Tuning a nanobody against a PemK/MazF family toxin

The target is a type II toxin-antitoxin system PemK/MazF family toxin from Lactobacillaceae.

Target sequence: MNGTNQYIPRKGDIVLINFNPSAGREIQKYRPALVVSNQKYARLTKLALVCPITHTANNRMTALGLLIKIKTPKVDGYINPLQFHTFDYVRRDMRQVGAVDKQILDQTLQVINDVVNANEV

Starting nanobody, numbered sequentially along the chain: QVQLVESGGGLVQAGGSLRLSCAASGFKVSLSAMAWFRRAPGKEREFVAYIINNGEVTEYTDSVKGRFTISRDHAKNTVSLQMNSLRPEDTAVYYCAKKKNHFSLEFDYWGQGTRVTVSA

Folding the sequences together gives this model.
């Protein structure tokens, strides 16, 4: 019958994810992140690319446009596309807690593109 | 194809105002670091103003702070420079510029410029 409806990460989702699943049983570190990969990638690979969302404020990277300020009902902080990760979203117990609007998603994606596409010169 | 086209320059008396506009195509101004530069006769190009991150971060050269305001219009895909309390030393050709990439050291794309002349 209807088994578990597995969450499939969608581009633009704000999630909580366990960044340290291998630590001691009492040390679970759920932190917010922005999903930047789409559901097809998630279904094919069982992975999601995410950018952590931190409380780091008012630093040089924000002034350069490299950290993106976000405020939603459940999450307040800065998206860090400079340190994106690929995670197994099932083993890391990923759960959706919101979504960003298109402008925030597009800004995040642009920084990631610049990280991977910038020329050495 | 990235293109930048400036407009709004002209002749104005000291103390007056002008609003420059930069029409952008081939990219979204909302996703880019955008700047205005100017070049006075016989001088090198100098930085004027910079805008990034949905307009929350702006920067100005000291000589224009409090007088000039940079802004973006996402719907029109334009960047503007509102210039108030103009002085003869603001006389220059004004250029809109864009970096190719957030990690580029220099601005790579430039408009043709629009001339501003401020008479005493």
């Amino acid at each position: 019958m209807n088994g578990t409806n597995q969450y499939i990460p969608r581009k633009g989702d704000i999630v909580l994810i366990n960044f340290n699943p291998s630590a001691g049983r009492e040390i679970q570190k759920y932190r917010p992140a922005l999903v930047v990969s789409n559901q097809k990638y998630a279904r094919l690979t069982k992975l999601a690319l995410v950018c952590p969302i931190t409380h780091t404020a008012n630093n040089r990277m924000t002034a350069l446009g490299l950290l993106i300020k976000i405020k939603t009902p459940k999450v307040d902080g800065y998206i860090n596309p400079l340190q994106f990760h690929t995670f197994d979203y099932v083993r890391r117990d990923m759960r959706q807690v919101g979504a960003v609007d298109k402008q925030i998603l597009d800004q995040t994606l642009q920084v990631i593109n610049d990280v991977v596409n910038a020329n050495e010169v | 194809q990235v293109q930048l086209v400036e407009s709004g320059g002209g002749l104005v008396q000291a103390g007056g105002s002008l609003r420059l506009s930069c029409a952008a195509s081939g990219f979204k101004v909302s996703l880019s670091a955008m700047a205005w530069f100017r070049r006075a006769p016989g001088k090198e190009r100098e930085f004027v103003a910079y805008i990034i991150n949905n307009g929350e971060v702006t920067e100005y050269t000291d000589s224009v702070k409090g007088r000039f305001t940079i802004s973006r219009d996402h719907a029109k895909n334009t960047v503007s420079l509102q210039m108030n309390s103009l002085r003869p030393e603001d006389t220059a050709v004004y250029y809109c510029a864009k970096k190719k990439n957030h990690f580029s050291l220099e601005f790579d794309y430039w408009g043709q410029g629009t001339r501003v002349t401020v008479s005493a």

Every structure and binding outcome here is a computer prediction, and none has been measured in the lab.

What happens if the nanobody's CDR2 loop takes the mutation Ile52 to Ser?

Result: The mutant ranks about the same, so the starting design remains the running best. Ile52 rests against target Gly65, whereas the smaller serine hydrogen bonds to the backbone of target Ala63. Nanobody Asn54 also gains a bond to the backbone of target Thr62. The new polar contacts may roughly offset the lost packing.

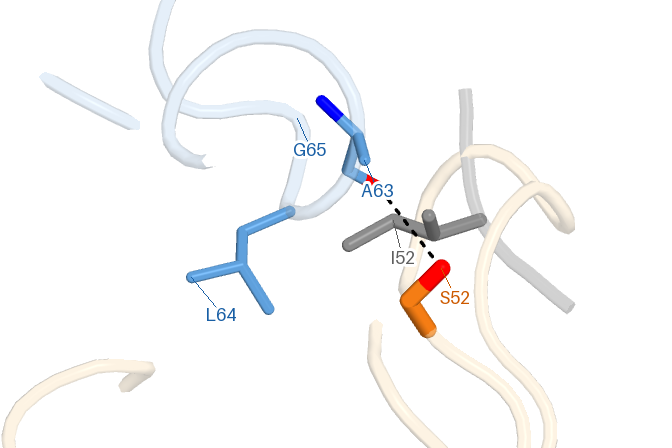
Ile52 to Ser beside target Ala63, Leu64 and Gly65, with the old side chain gray, the new one orange and target residues blue. Dashes in these pictures mark polar contacts in a single prediction; the discussion ignores those that don't recur across predictions.

How does Phe103 to Val, in CDR3, fare?

Result: It is predicted to diminish binding and is not kept. The phenylalanine ring lies against target Leu66, Asp114 and Val115, and the mutant has no reliably predicted binding pose. Valine is also hydrophobic, but it may be too short to span those residues.

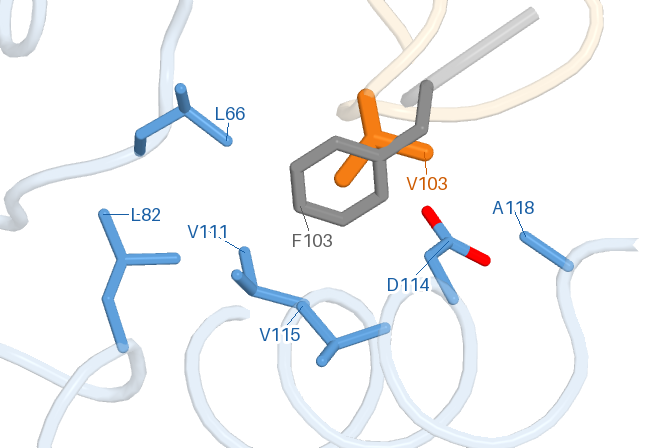
Phe103 to Val, with target Leu66, Asp114 and Val115.

What about its neighbor, His102 to Arg?

Result: The mutation is predicted to be harmless but no help, so histidine stays. His102 touches target Leu66 and Asp114, and hydrogen bonds to Asp114 through both backbone and side chain. The positively charged arginine forms a salt bridge with Asp114 and packs against it and target Val111, while nanobody Ile52 loses its contact with target Gly65. A charge pair apparently offers no net advantage here.

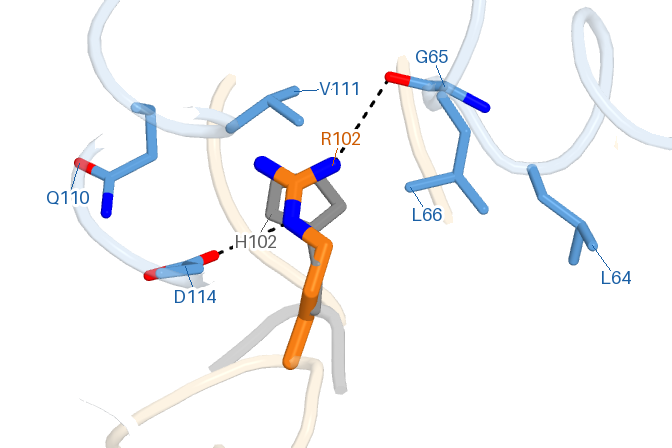
His102 to Arg, with target Leu66, Val111 and Asp114.

What does Lys100 to Thr do in the same loop?

Result: The predicted effect is negative, and lysine is retained. Lys100 only grazes target Asn119, and the mutant cannot be placed on the target with confidence. So slight a contact does not explain the loss.

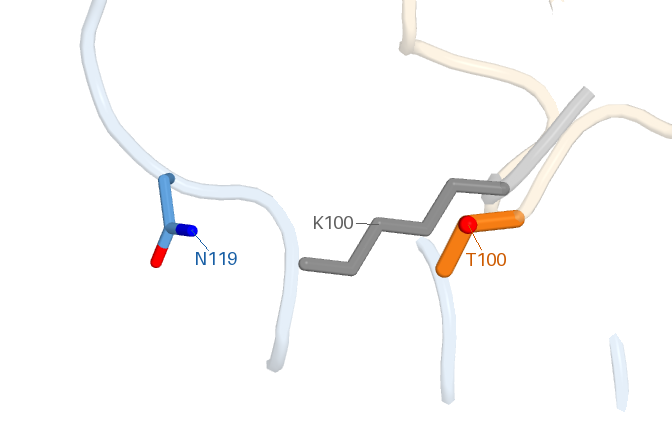
Lys100 to Thr, with target Asn119.

What if CDR3 carries Phe103 to Arg?

Result: This mutant ranks worse and is dropped. Its pose is uncertain, so there are no new contacts to compare. Arginine has plenty of length, but its charge probably suits target Leu66 and Val115 less well than a nonpolar ring does.

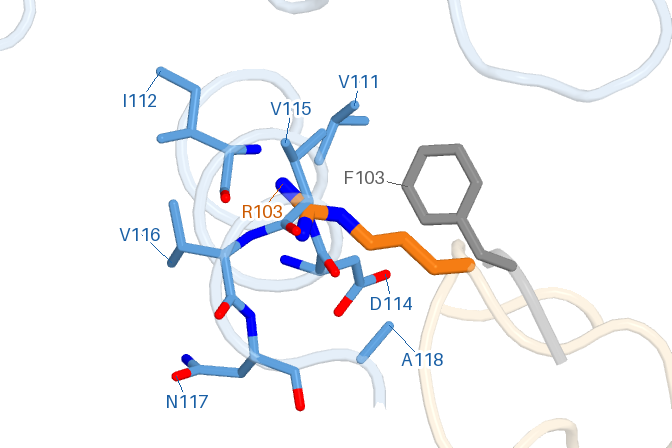
Phe103 to Arg laid onto the earlier design's pose, with target Val111, Asp114 and Val115.

And Phe103 to Asn?

Result: Asparagine is predicted to be harmful too, and phenylalanine stays. Again no dependable pose emerges. A small, polar amide is likely a poor substitute for the ring's broad contact with hydrophobic target side chains.

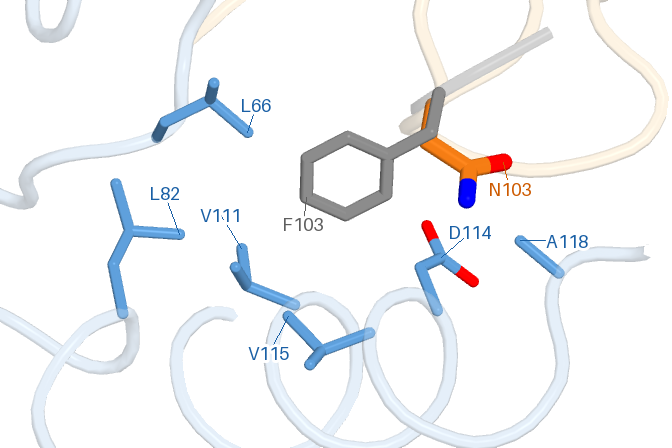
Phe103 to Asn laid onto the earlier design's pose, with target Leu66, Asp114 and Val115.

What is the effect of Asn101 to Lys, also in CDR3?

Result: It is predicted to diminish binding, leaving the running best unchanged. Asn101 hydrogen bonds to the backbone and side chain of target Asp114 and nestles against that residue and Ala118. The mutant's placement is unclear, but a long, flexible lysine may be unable to reproduce the compact amide's geometry, even with a charge that complements the aspartate.

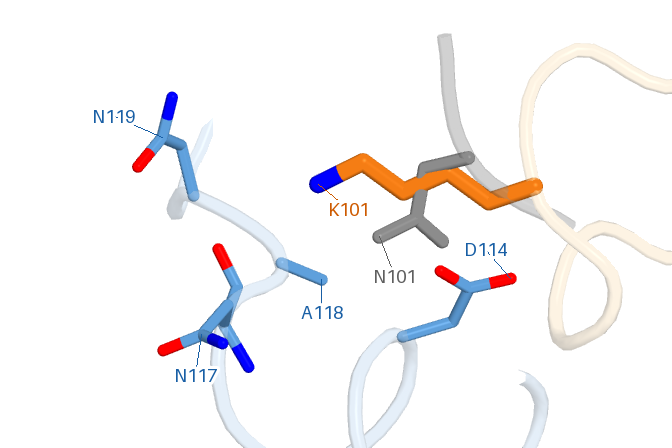
Asn101 to Lys, with target Asp114, Asn117 and Ala118.

Over in CDR1, how does Ser32 to His compare?

Result: The mutation is predicted to boost binding and joins the running best. Serine makes no consistent contact with the target, while the larger histidine reaches target Gln110. Nanobody Leu31 now touches Gln110 as well, though Ile52 loses its contact with target Gly65. The ring plausibly helps by covering a surface that serine leaves unused.

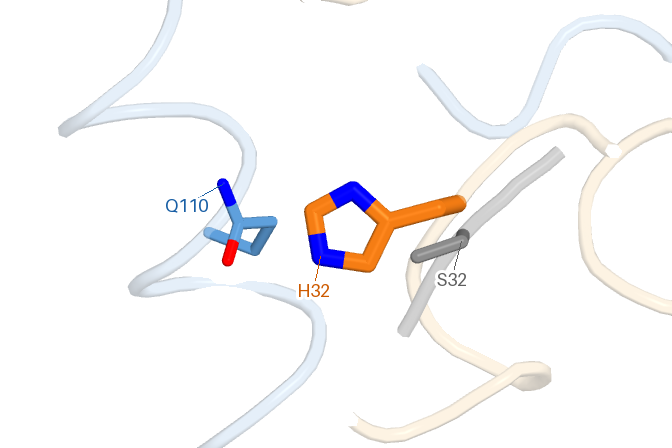
Ser32 to His, with target Gln110.

With His32 in place, what comes of His102 to Val in CDR3?

Result: The predicted effect is neutral, and His102 is retained. Valine still packs against target Leu66 and Asp114, and its backbone still bonds to Asp114. The side-chain hydrogen bond disappears, as does the contact between nanobody Leu31 and target Gln110. Together with the arginine mutant, this suggests that packing beside Asp114 matters more here than a particular polar group.

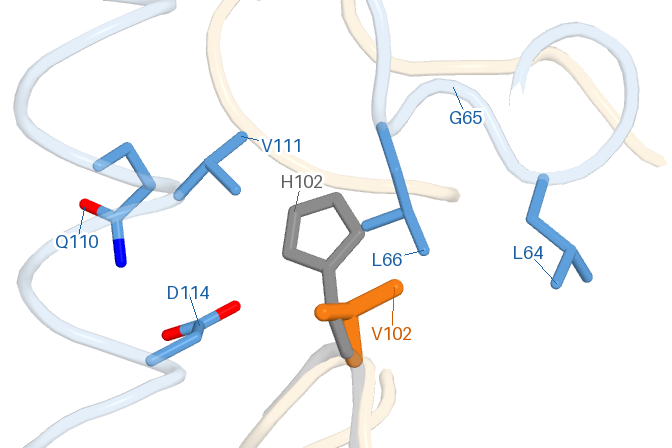
His102 to Val, with target Leu66, Gln110 and Asp114.

How does Ile52 to Ser behave alongside His32?

Result: This time it ranks better, and the running best now carries both mutations. In this background Ile52 leans on target Leu64, and serine replaces that contact with a hydrogen bond to the backbone of target Ala63. Nanobody Glu56 also settles against Ala63, while Leu31 loses touch with target Gln110. The small side chain may let CDR2 fit more closely. Since the same mutation is neutral in the starting design, its predicted value depends on the rest of the sequence.

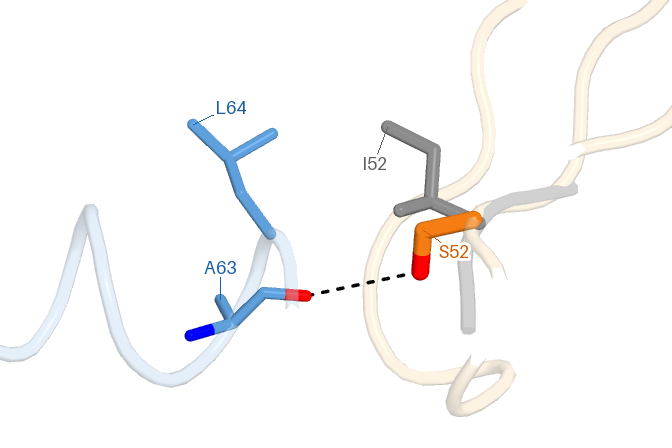
Ile52 to Ser, with target Ala63 and Leu64.

Back in CDR3, what does Phe103 to Leu do?

Result: The mutant ranks far worse and is discarded. Phe103 still sits against target Leu66, Asp114 and Val115 in the running best, and leucine yields no trustworthy pose. Even a fairly large hydrophobic side chain falls short, which suggests that the ring's size or flat shape matters.

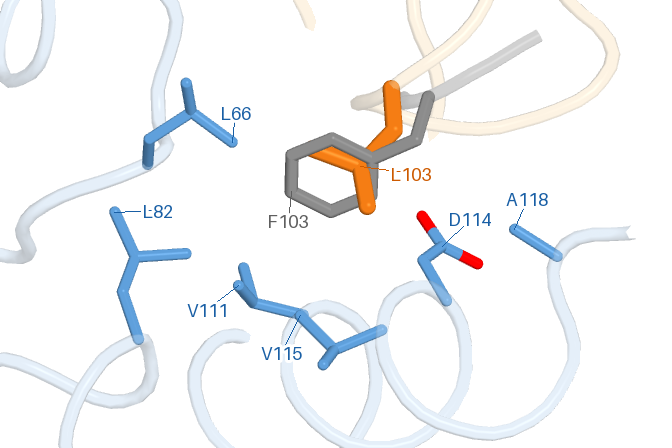
Phe103 to Leu, with target Leu66, Asp114 and Val115.

What about Asn101 to Lys, now with His32 and Ser52 present?

Result: The predicted effect is strongly negative, so asparagine stays. Here Asn101 bonds to the backbone of target Asp114 and packs against Asp114 and Ala118, while the lysine mutant again lacks a convincing pose. Losses in both backgrounds point to a poor local fit for lysine.

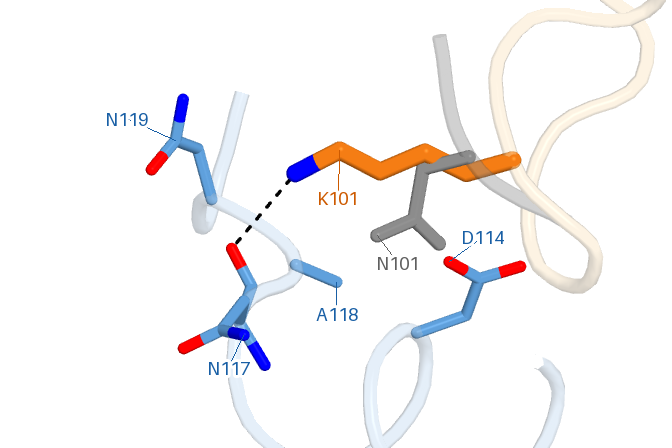
Asn101 to Lys, with target Asp114, Ala118 and Asn119.

How does Asn54 to Ile, in CDR2, turn out?

Result: It is predicted to be harmful and is left out. Asn54 hydrogen bonds to the backbone of target Thr62 and Ala63. Isoleucine instead lies against target Ala63 and Gly65, and nanobody Leu31 regains contact with target Gln110. A hydrocarbon side chain cannot form hydrogen bonds, and the added packing seems not to repay their loss.

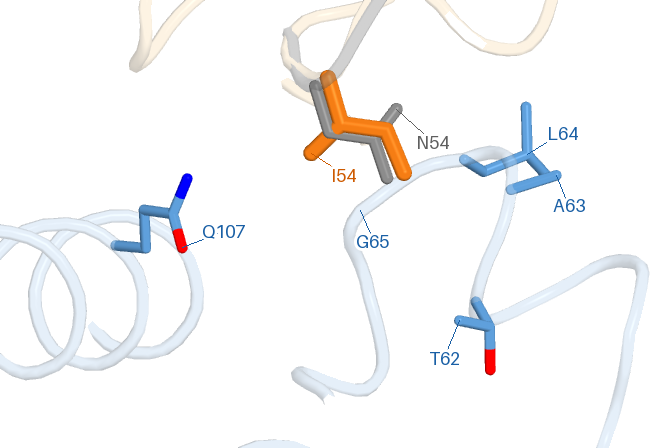
Asn54 to Ile, with target Thr62, Ala63 and Gly65.

How does Asn53 to Ile, one position earlier, turn out?

Result: It is predicted to be helpful and joins His32 and Ser52 in the running best. Asn53 only brushes target Leu64 and Gly65. Isoleucine packs among target Leu66, Gln107, Gln110 and Val111, and its backbone bonds to Gln107.

The pose also shifts. The backbone of nanobody Ser30 gains a bond to target Gln107. Nanobody Ser52 and Asn54 give up their bonds to the target backbone around Thr62 and Ala63 and engage Gly65, the serine by packing and the asparagine through a backbone-to-backbone bond. Filling a partly hydrophobic patch is a likely source of the gain, though the rearrangement may contribute.

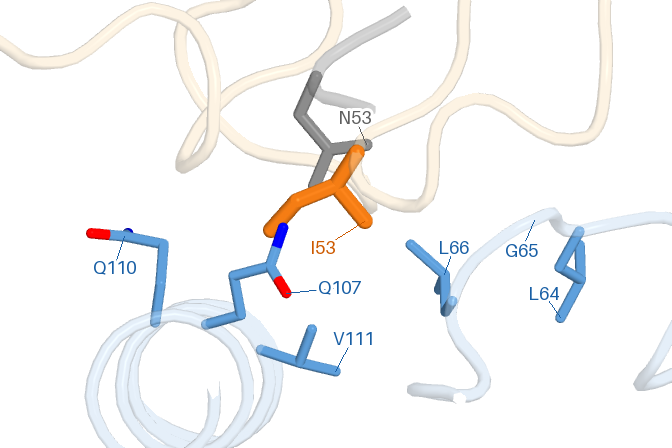
Asn53 to Ile, with target Leu66, Gln107, Gln110 and Val111.

What happens with Asn101 to Phe in CDR3?

Result: It is predicted to diminish binding sharply and is not adopted. The ring contacts target Asp114, Asn117 and Ala118 but lacks asparagine's bond to the Asp114 backbone. Nanobody His102 also loses its side-chain bond to Asp114, and Ile53 its contact with target Gln110. New packing of nanobody Leu31 against target Gln110 and of Phe103 against target Leu82 apparently cannot compensate. As with lysine, a larger side chain seems to disturb a close polar fit.

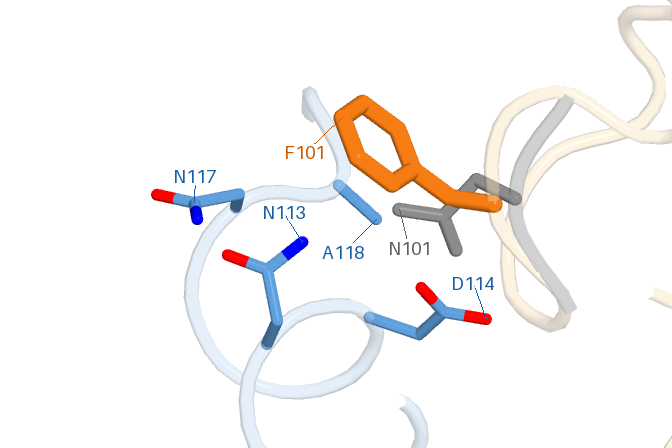
Asn101 to Phe, with target Asp114, Asn117 and Ala118.

The best design overall combines Ser32 to His, Ile52 to Ser and Asn53 to Ile. It ranks far better than the start, and its interface is predicted with confidence.

Final nanobody sequence: QVQLVESGGGLVQAGGSLRLSCAASGFKVSLHAMAWFRRAPGKEREFVAYISINGEVTEYTDSVKGRFTISRDHAKNTVSLQMNSLRPEDTAVYYCAKKKNHFSLEFDYWGQGTRVTVSA

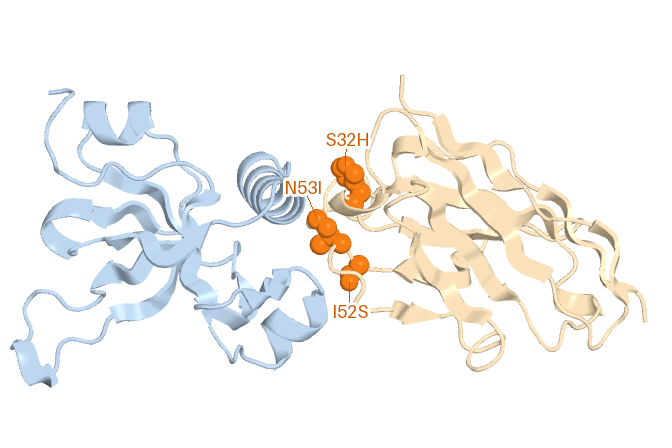
The final complex, with the target pale blue, the nanobody pale orange and side chains that differ from the start as orange spheres.

Against this target, the predictions favor a CDR3 with an aromatic ring at position 103, beside target Leu66 and Val115, and a compact amide at 101 that bonds to the backbone of target Asp114. Position 102 is more forgiving, accepting histidine, arginine or valine. In the other loops, they favor histidine at 32 to reach target Gln110 and a hydrophobic isoleucine at 53 against target Leu66 and Val111. Small polar residues suit the target backbone around Gly65: asparagine at 54 and, with His32 present, serine at 52.

The predictions argue against valine, leucine, arginine or asparagine at nanobody position 103, lysine or phenylalanine at 101, and isoleucine at 54. They also prefer lysine to threonine at 100, despite how little it touches the target.